# Side-chain swaps in a nanobody against holo-[acyl-carrier-protein] synthase

The starting design was a 124-residue nanobody modelled on a mostly helical patch of gammaproteobacterial holo-[acyl-carrier-protein] synthase.

Starting design: QVQLQESGGGLVQPGGSLRLSCAASGFTGRPIFASWVRQAPGEGREWVSDILVRTGLSFYADSVKGRFTIARDNVKNTLYLLMDSLKSDDTAVYYCARLPLGTVGGRQTSDIHWGQGTQVTVSS

Target: MILGLGNDIVEIKRFDNANLLALAKRVLTPNELNIFGEHKQAIAYLAKRWAAKEAAAKAVGTGIACGVSFQNFEITNDERGKPVLLVSGQAEKILSDLAQGKVVKSLISLSDEQSYAFATVIFESS

Predicted structure:
Amino acid sequence: MILGLGNDIVEIKRFDNANLLALAKRVLTPNELNIFGEHKQAIAYLAKRWAAKEAAAKAVGTGIACGVSFQNFEITNDERGKPVLLVSGQAEKILSDLAQGKVVKSLISLSDEQSYAFATVIFESS
Amino acid sequence: QVQLQESGGGLVQPGGSLRLSCAASGFTGRPIFASWVRQAPGEGREWVSDILVRTGLSFYADSVKGRFTIARDNVKNTLYLLMDSLKSDDTAVYYCARLPLGTVGGRQTSDIHWGQGTQVTVSS
Repeated sequence: MILGLGNDIVEIKRFDNANLLALAKRVLTPNELNIFGEHKQAIAYLAKRWAAKEAAAKAVGTGIACGVSFQNFEITNDERGKPVLLVSGQAEKILSDLAQGKVVKSLISLSDEQSYAFATVIFESS
Repeated sequence: QVQLQESGGGLVQPGGSLRLSCAASGFTGRPIFASWVRQAPGEGREWVSDILVRTGLSFYADSVKGRFTIARDNVKNTLYLLMDSLKSDDTAVYYCARLPLGTVGGRQTSDIHWGQGTQVTVSS
């Protein structure tokens, strides 16, 4: 059963004149921030995480609101390098309630072009 | 004890140049970000420039592009702001900031650390 679907697209140029220290600290978890600081394509990394977390929050049904924050989401990789979405805090509580005690599965896909980052998130219950 | 100490401010005429320095001490974690921010009298803080400390990738506010240059010396653990073509509206207290990756009780943390500020005054 699909609990929610969200997508988001982010133009990478929006970061050209932004205060990246403040923005990255707000959007990225400490683990993601460590990767960001050494990433050869740091801006694309940040843009993908922003798009992913906006998409995830839309899939929760709230957006970044109602106690759901960027810190509720972390994007990692499995052994094969595939993106994995981890959910915590208020976002996890909302999804658990929507699933009525069933197991929640998080599905994520990330893509980028030179000008844009794109993310799609689906939450489903068994 | 973590400290950031700015220096190099002063009084200059319009069109003049200054180099600000920010020396860091007492940090145990690797620096990820360093920044310059300024505050004019009666105004909020305005972001000036960022640098990713390891890669050297740097960014500027539109108001300072082409006139200011951010740089770092990782051996001396020092951040610089080279300011050219100074204008009267560049008058402000300039603060450096640093975002290190630290560990507290085995957990990674990152907090922004701020310097004390150095005054830059551009006046004829």

Binder F33, L52, F59, L99 and I112 covered a hydrophobic surface around target L20, L21 and F36, while binder D50 hydrogen-bonded to the backbone of those leucines. Binder R30 and R54 formed salt bridges with target E38, and framework W47 lay along the target's N17–N19 loop.

All structures were predicted, and every binding outcome came from scoring their interfaces rather than from measurement. Numbering is sequential along each chain, not an antibody scheme. Swaps were made in the parent sequence, meaning the best binder so far.

## Design 1: I32→F + D50→P + I112→G

With I32→F + D50→P + I112→G, computed binding went down sharply, and the nanobody could not be placed reliably. Proline could not reproduce the hydrogen bonds of D50, and glycine removed a side chain that had covered target L21 and K25. Either loss, or extra bulk beside target L33, may have been responsible.

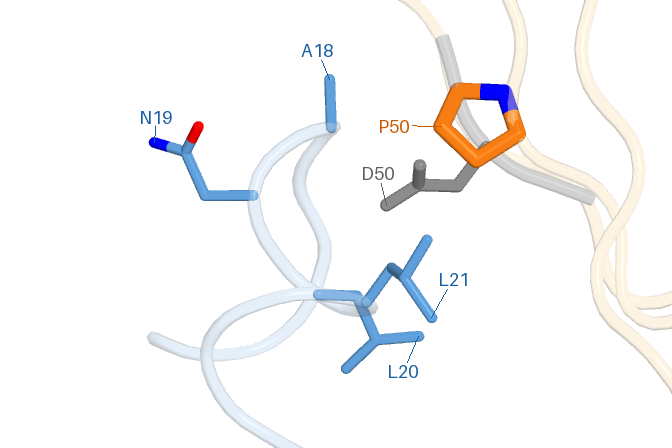
D50→P beside target A18, N19, L20 and L21, with the old side chain gray, the new one orange and target residues blue. Here and below, any dashes link polar atoms that lie close in one sampled model; the text follows the consensus of the predictions, so the two can differ.

## Design 2: F33→M + R54→K

F33→M + R54→K was far superior by the score and became the parent sequence. In CDR1, M33 kept contact with target L20, L21 and F36 but not A24. In CDR2, K54 preserved the salt bridge to target E38.

Binder R30, S35 and D50 gained packing against target E38, L21 and L20 respectively, while binder K65 and L99 let go of target N17 and L33. Flexible methionine may have let its neighbours settle closer, although neither swap was tested alone.

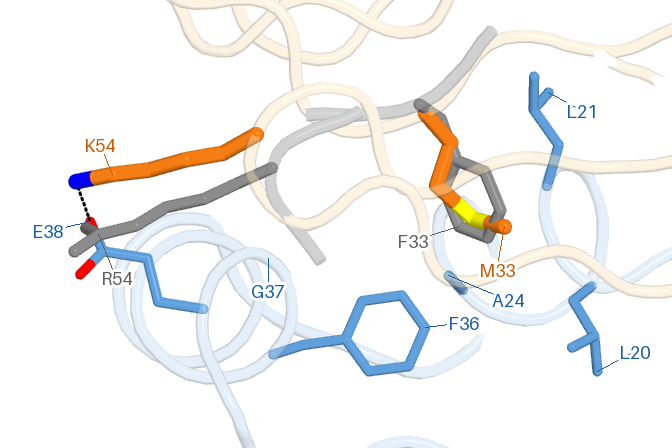
F33→M + R54→K with target L20, L21, A24, F36 and E38.

## Design 3: A97→V + L101→W

A97→V + L101→W sent computed binding far down. V97 made fuller contact with target L21, but W101 lay against target E38, whereas leucine had covered target P30 and N34. Binder R30 lost its hydrogen bond and salt bridge, suggesting that the large indole displaced it.

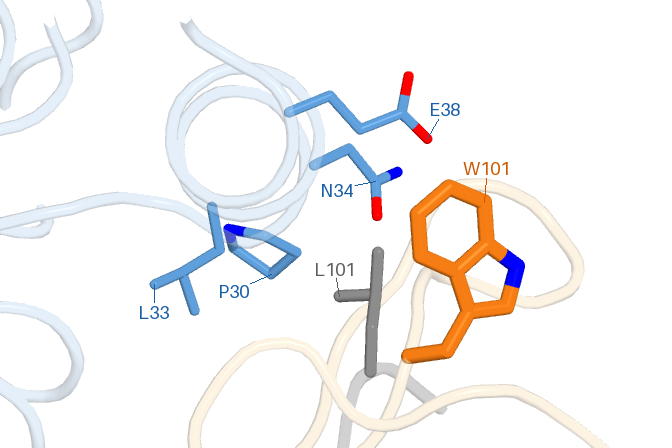
L101→W with target P30, L33, N34 and E38.

## Design 4: R30→I + L99→F

The design carrying R30→I + L99→F was far inferior by the score. Arginine had bonded to target N34 and E38, whereas isoleucine found no lasting partner. F99 added contact with target L33, but binder S35, D62 and L101 each lost an interaction. The added hydrophobic contact apparently could not offset these losses.

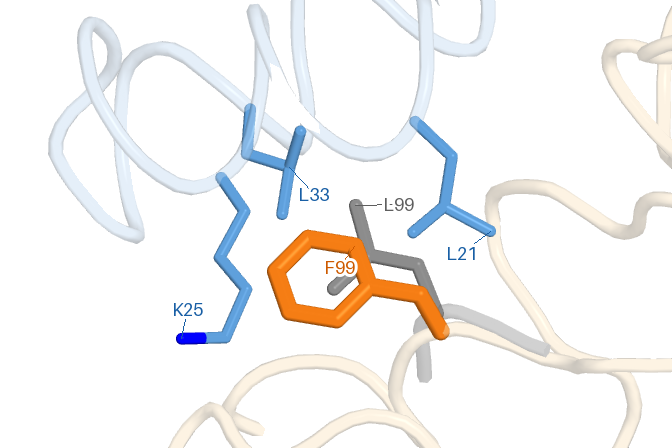
L99→F with target L21, K25 and L33.

## Design 5: L99→I + S110→F

Computed binding went down steeply after L99→I + S110→F. I99 still met target L21 and K25. F110 lay across target K25, P30 and L33, replacing a backbone hydrogen bond to K25. Binder R30 lost its hydrogen bond to target N34 and binder L101 left target P30, so the swaps may have disturbed that edge.

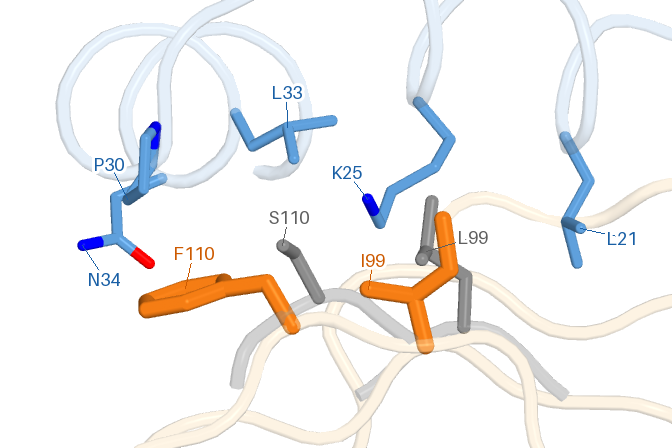
L99→I + S110→F with target L21, K25, P30 and L33.

## Design 6: D50→T + I112→N

D50→T + I112→N proved far inferior by the score and gave no dependable binding orientation. Threonine lacked the carboxylate that had engaged the target backbone, and asparagine put a polar amide where isoleucine had covered target L21 and K25. Both were plausible costs.

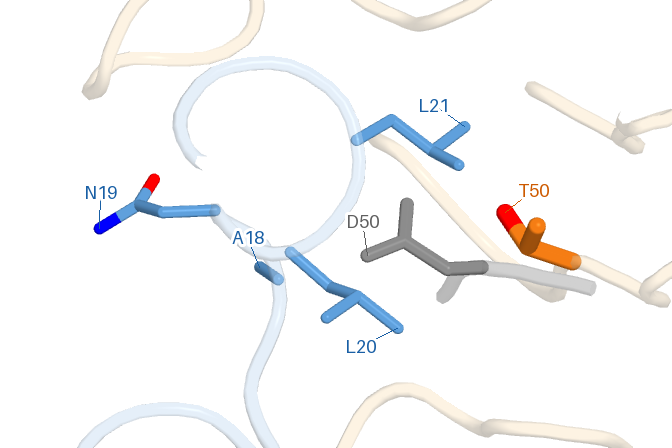
D50→T with target A18, N19, L20 and L21.

## Design 7: T55→N + F59→L + A97→W

After T55→N + F59→L + A97→W, computed binding went far down and placement became uncertain. In the parent sequence, T55 had touched target E38, F59 had covered target L20 and I43, and A97 had only grazed target L21. Lost aromatic surface or crowding by tryptophan could explain the drop.

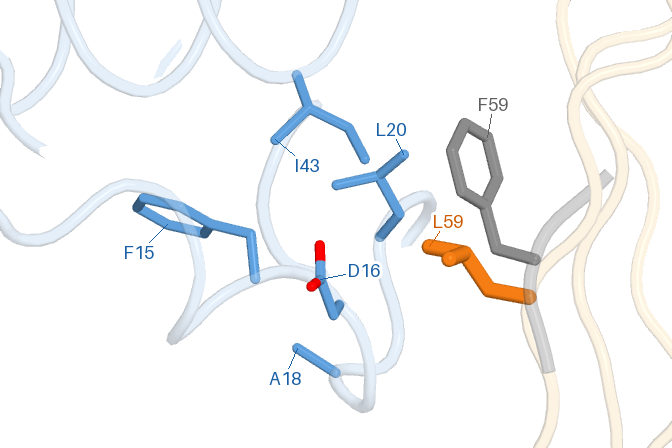
F59→L with target F15, D16, A18, L20 and I43.

## Design 8: R30→E + L101→N

R30→E + L101→N was inferior by the score. E30 held no stable contact, as might be expected of an acid replacing a partner of target E38. N101 only brushed target N34 and no longer reached P30. Farther away, binder D50 and D62 lost hydrogen bonds to target L21 and N17.

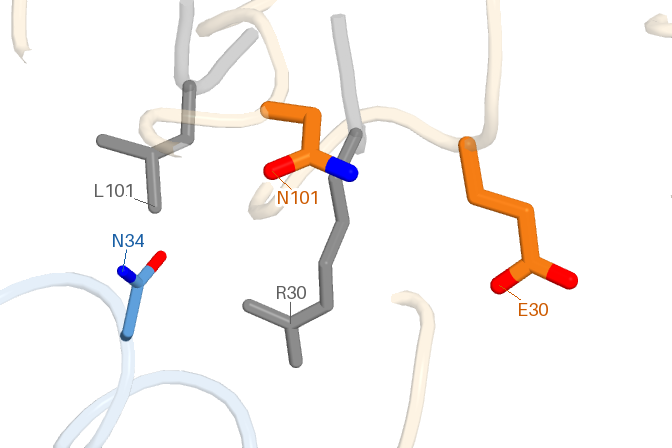
R30→E + L101→N near target N34, with the parent superimposed on the variant's pose.

## Design 9: M33→I + S110→Y

M33→I + S110→Y left computed binding essentially unchanged and was not carried forward. I33 retained target L21 and F36 but lost L20, and binder D50 lost its hydrogen bond to target L21. Y110 traded a backbone hydrogen bond for packing against target K25 and P30, and binder L99 regained target L33. Gains and losses may have cancelled.

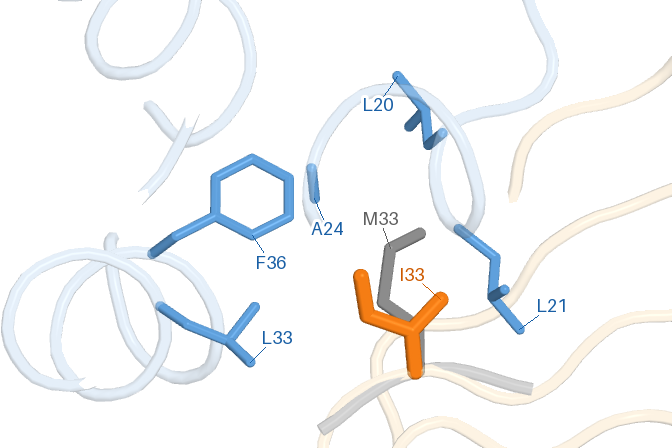
M33→I with target L20, L21, A24, L33 and F36.

## Design 10: D50→I + R98→K

Computed binding went down heavily with D50→I + R98→K. The nanobody moved to another pose, with I50 against target F118. R98 had only skimmed target L21 and K98 had no consistent partner, making the lost aspartate hydrogen bonds the likelier cause.

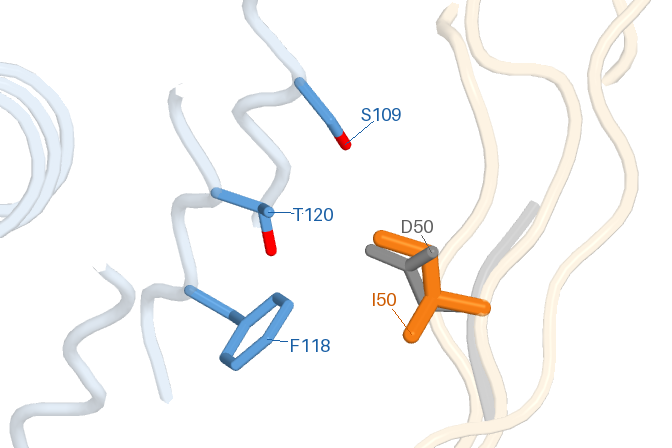
D50→I near target S109, F118 and T120, with the parent superimposed on the variant's pose.

## Design 11: D50→W + S110→N + I112→N

By the score, D50→W + S110→N + I112→N was far inferior, and no trustworthy complex emerged. A bulky ring replaced the small acid at the backbone of target L20 and L21, while both other swaps altered partners of target K25. Their effects could not be separated.

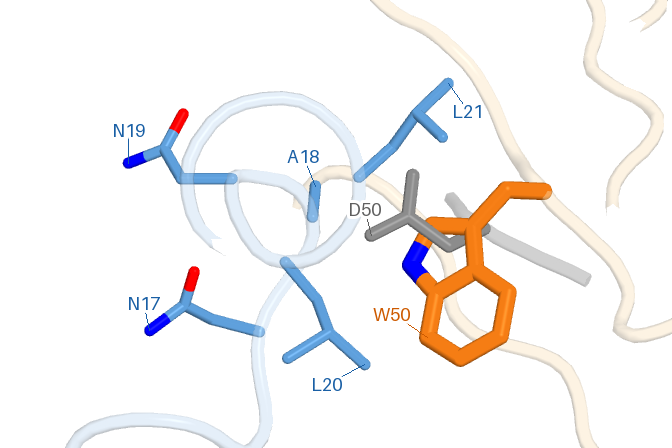
D50→W with target N17 through L21.

## Design 12: I32→T + D50→S

I32→T + D50→S also took computed binding far down, leaving the orientation unresolved. Threonine offered less hydrophobic surface to target L33. Serine can form hydrogen bonds, but, being shorter and uncharged, may have been a poor substitute for aspartate at the target backbone.

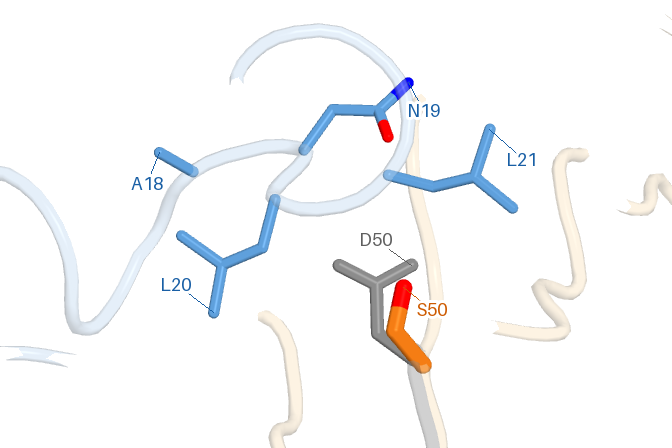
D50→S near target A18 through L21, with the variant superimposed on the parent's pose.

## Design 13: R30→L + D50→L + R98→V

The combination R30→L + D50→L + R98→V was inferior by the score. L50 stayed against target L20 and L21 without the hydrogen bonds, while L30 and V98 made no persistent contact. Binder M33 shifted from target L20 to A24. The site thus accommodated leucine at position 50, though packing apparently did not repay the lost polar interactions.

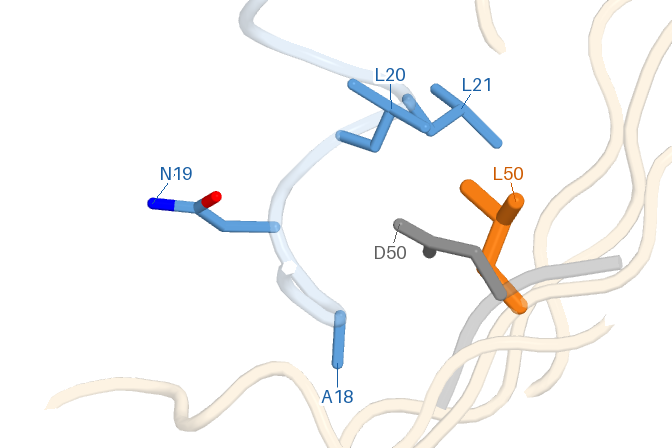
D50→L with target A18, N19, L20 and L21.

## Design 14: S35→M + A97→I + L99→I

With S35→M + A97→I + L99→I, computed binding went down greatly. All these positions had faced target L21, but the nanobody now sat differently, with M35 on target T120, I99 on target L5 and I97 just reaching target I122. Larger residues at 35 and 97 may have overfilled the space for L21.

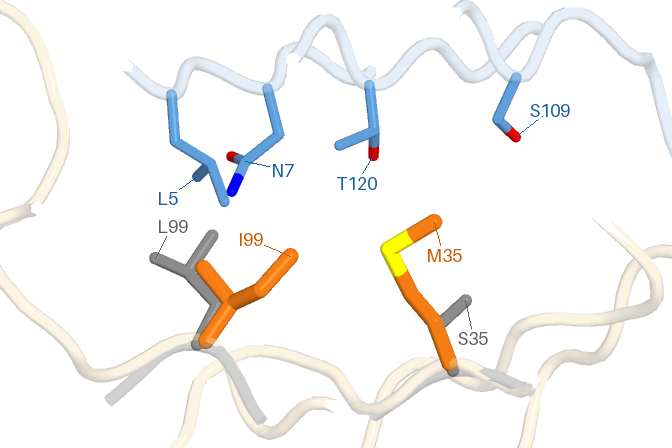
S35→M + L99→I near target L5, N7, S109 and T120, with the parent superimposed on the variant's pose.

## Design 15: S35→E + G102→T + T109→V

With S35→E + G102→T + T109→V, computed binding went up, and this design became the parent sequence. E35 kept the contact with target L21 and added a hydrogen bond to target N19. Position 102 had no regular target partner before or after, and V109 lost a faint contact with target P30. Glutamate's longer polar reach was the most visible explanation, but an effect on CDR3 shape remained possible.

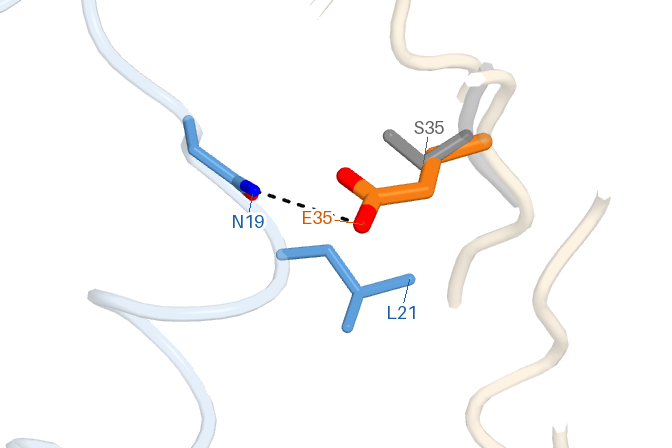
S35→E with target N19 and L21.

## Design 16: I32→V + L52→F

I32→V + L52→F was far inferior to the new parent sequence by the score, with no reliable placement. I32 had rested on target L33, and L52 on target F36. Both replacements were hydrophobic, which suggested that size and shape mattered at one or both positions.

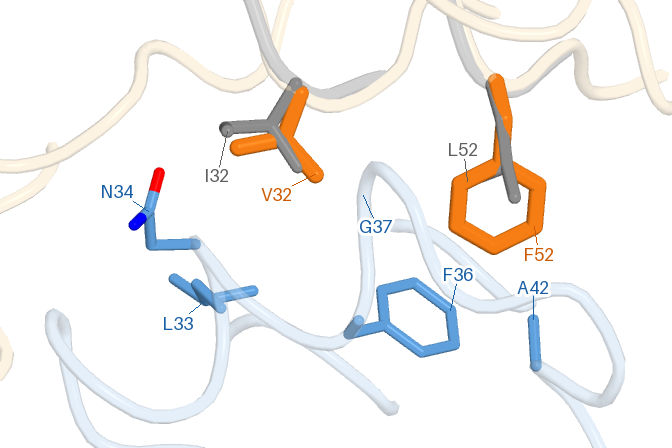
I32→V + L52→F near target L33, N34 and F36, with the variant superimposed on the parent's pose.

## Final design: F33→M + S35→E + R54→K + G102→T + T109→V

Design 15 was the best overall, far superior to the start by the score, with a confidently predicted interface.

Final sequence: QVQLQESGGGLVQPGGSLRLSCAASGFTGRPIMAEWVRQAPGEGREWVSDILVKTGLSFYADSVKGRFTIARDNVKNTLYLLMDSLKSDDTAVYYCARLPLTTVGGRQVSDIHWGQGTQVTVSS

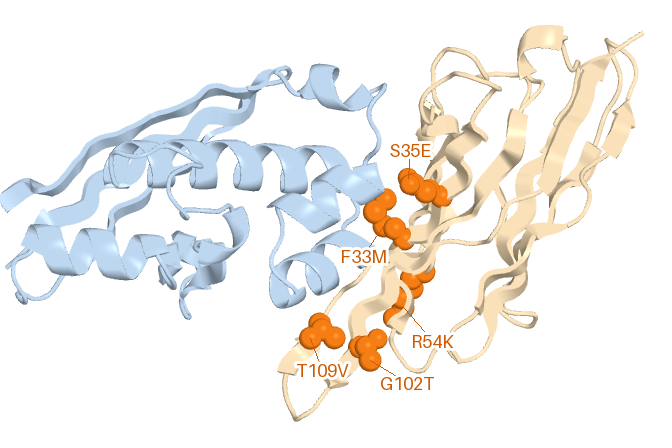
The final complex, with the target pale blue, the binder pale orange and side chains that differ from the start as orange spheres.

The predictions favored a closely fitted hydrophobic centre: binder I32, M33, L52, F59, L99 and I112 over target L20, L21, L33, F36 and I43. Beside it they favored acids, with binder D50 bonding to the backbone of target L20 and L21, and binder E35 reaching target N19. Around target E38 they favored positive charge from binder R30 and K54. Binder W47 and D62 held the loop around target N17, while binder L101, Q108 and S110 lined the edge formed by target K25, P30 and N34.

Every design replacing binder D50, R30, I32, L99 or I112 had lower computed binding, as did those enlarging A97, though always alongside other swaps. Aromatic residues at binder position 110 added contacts without a predicted gain. Overall, the predictions favored preserving the polar anchors and avoiding extra hydrophobic bulk around them.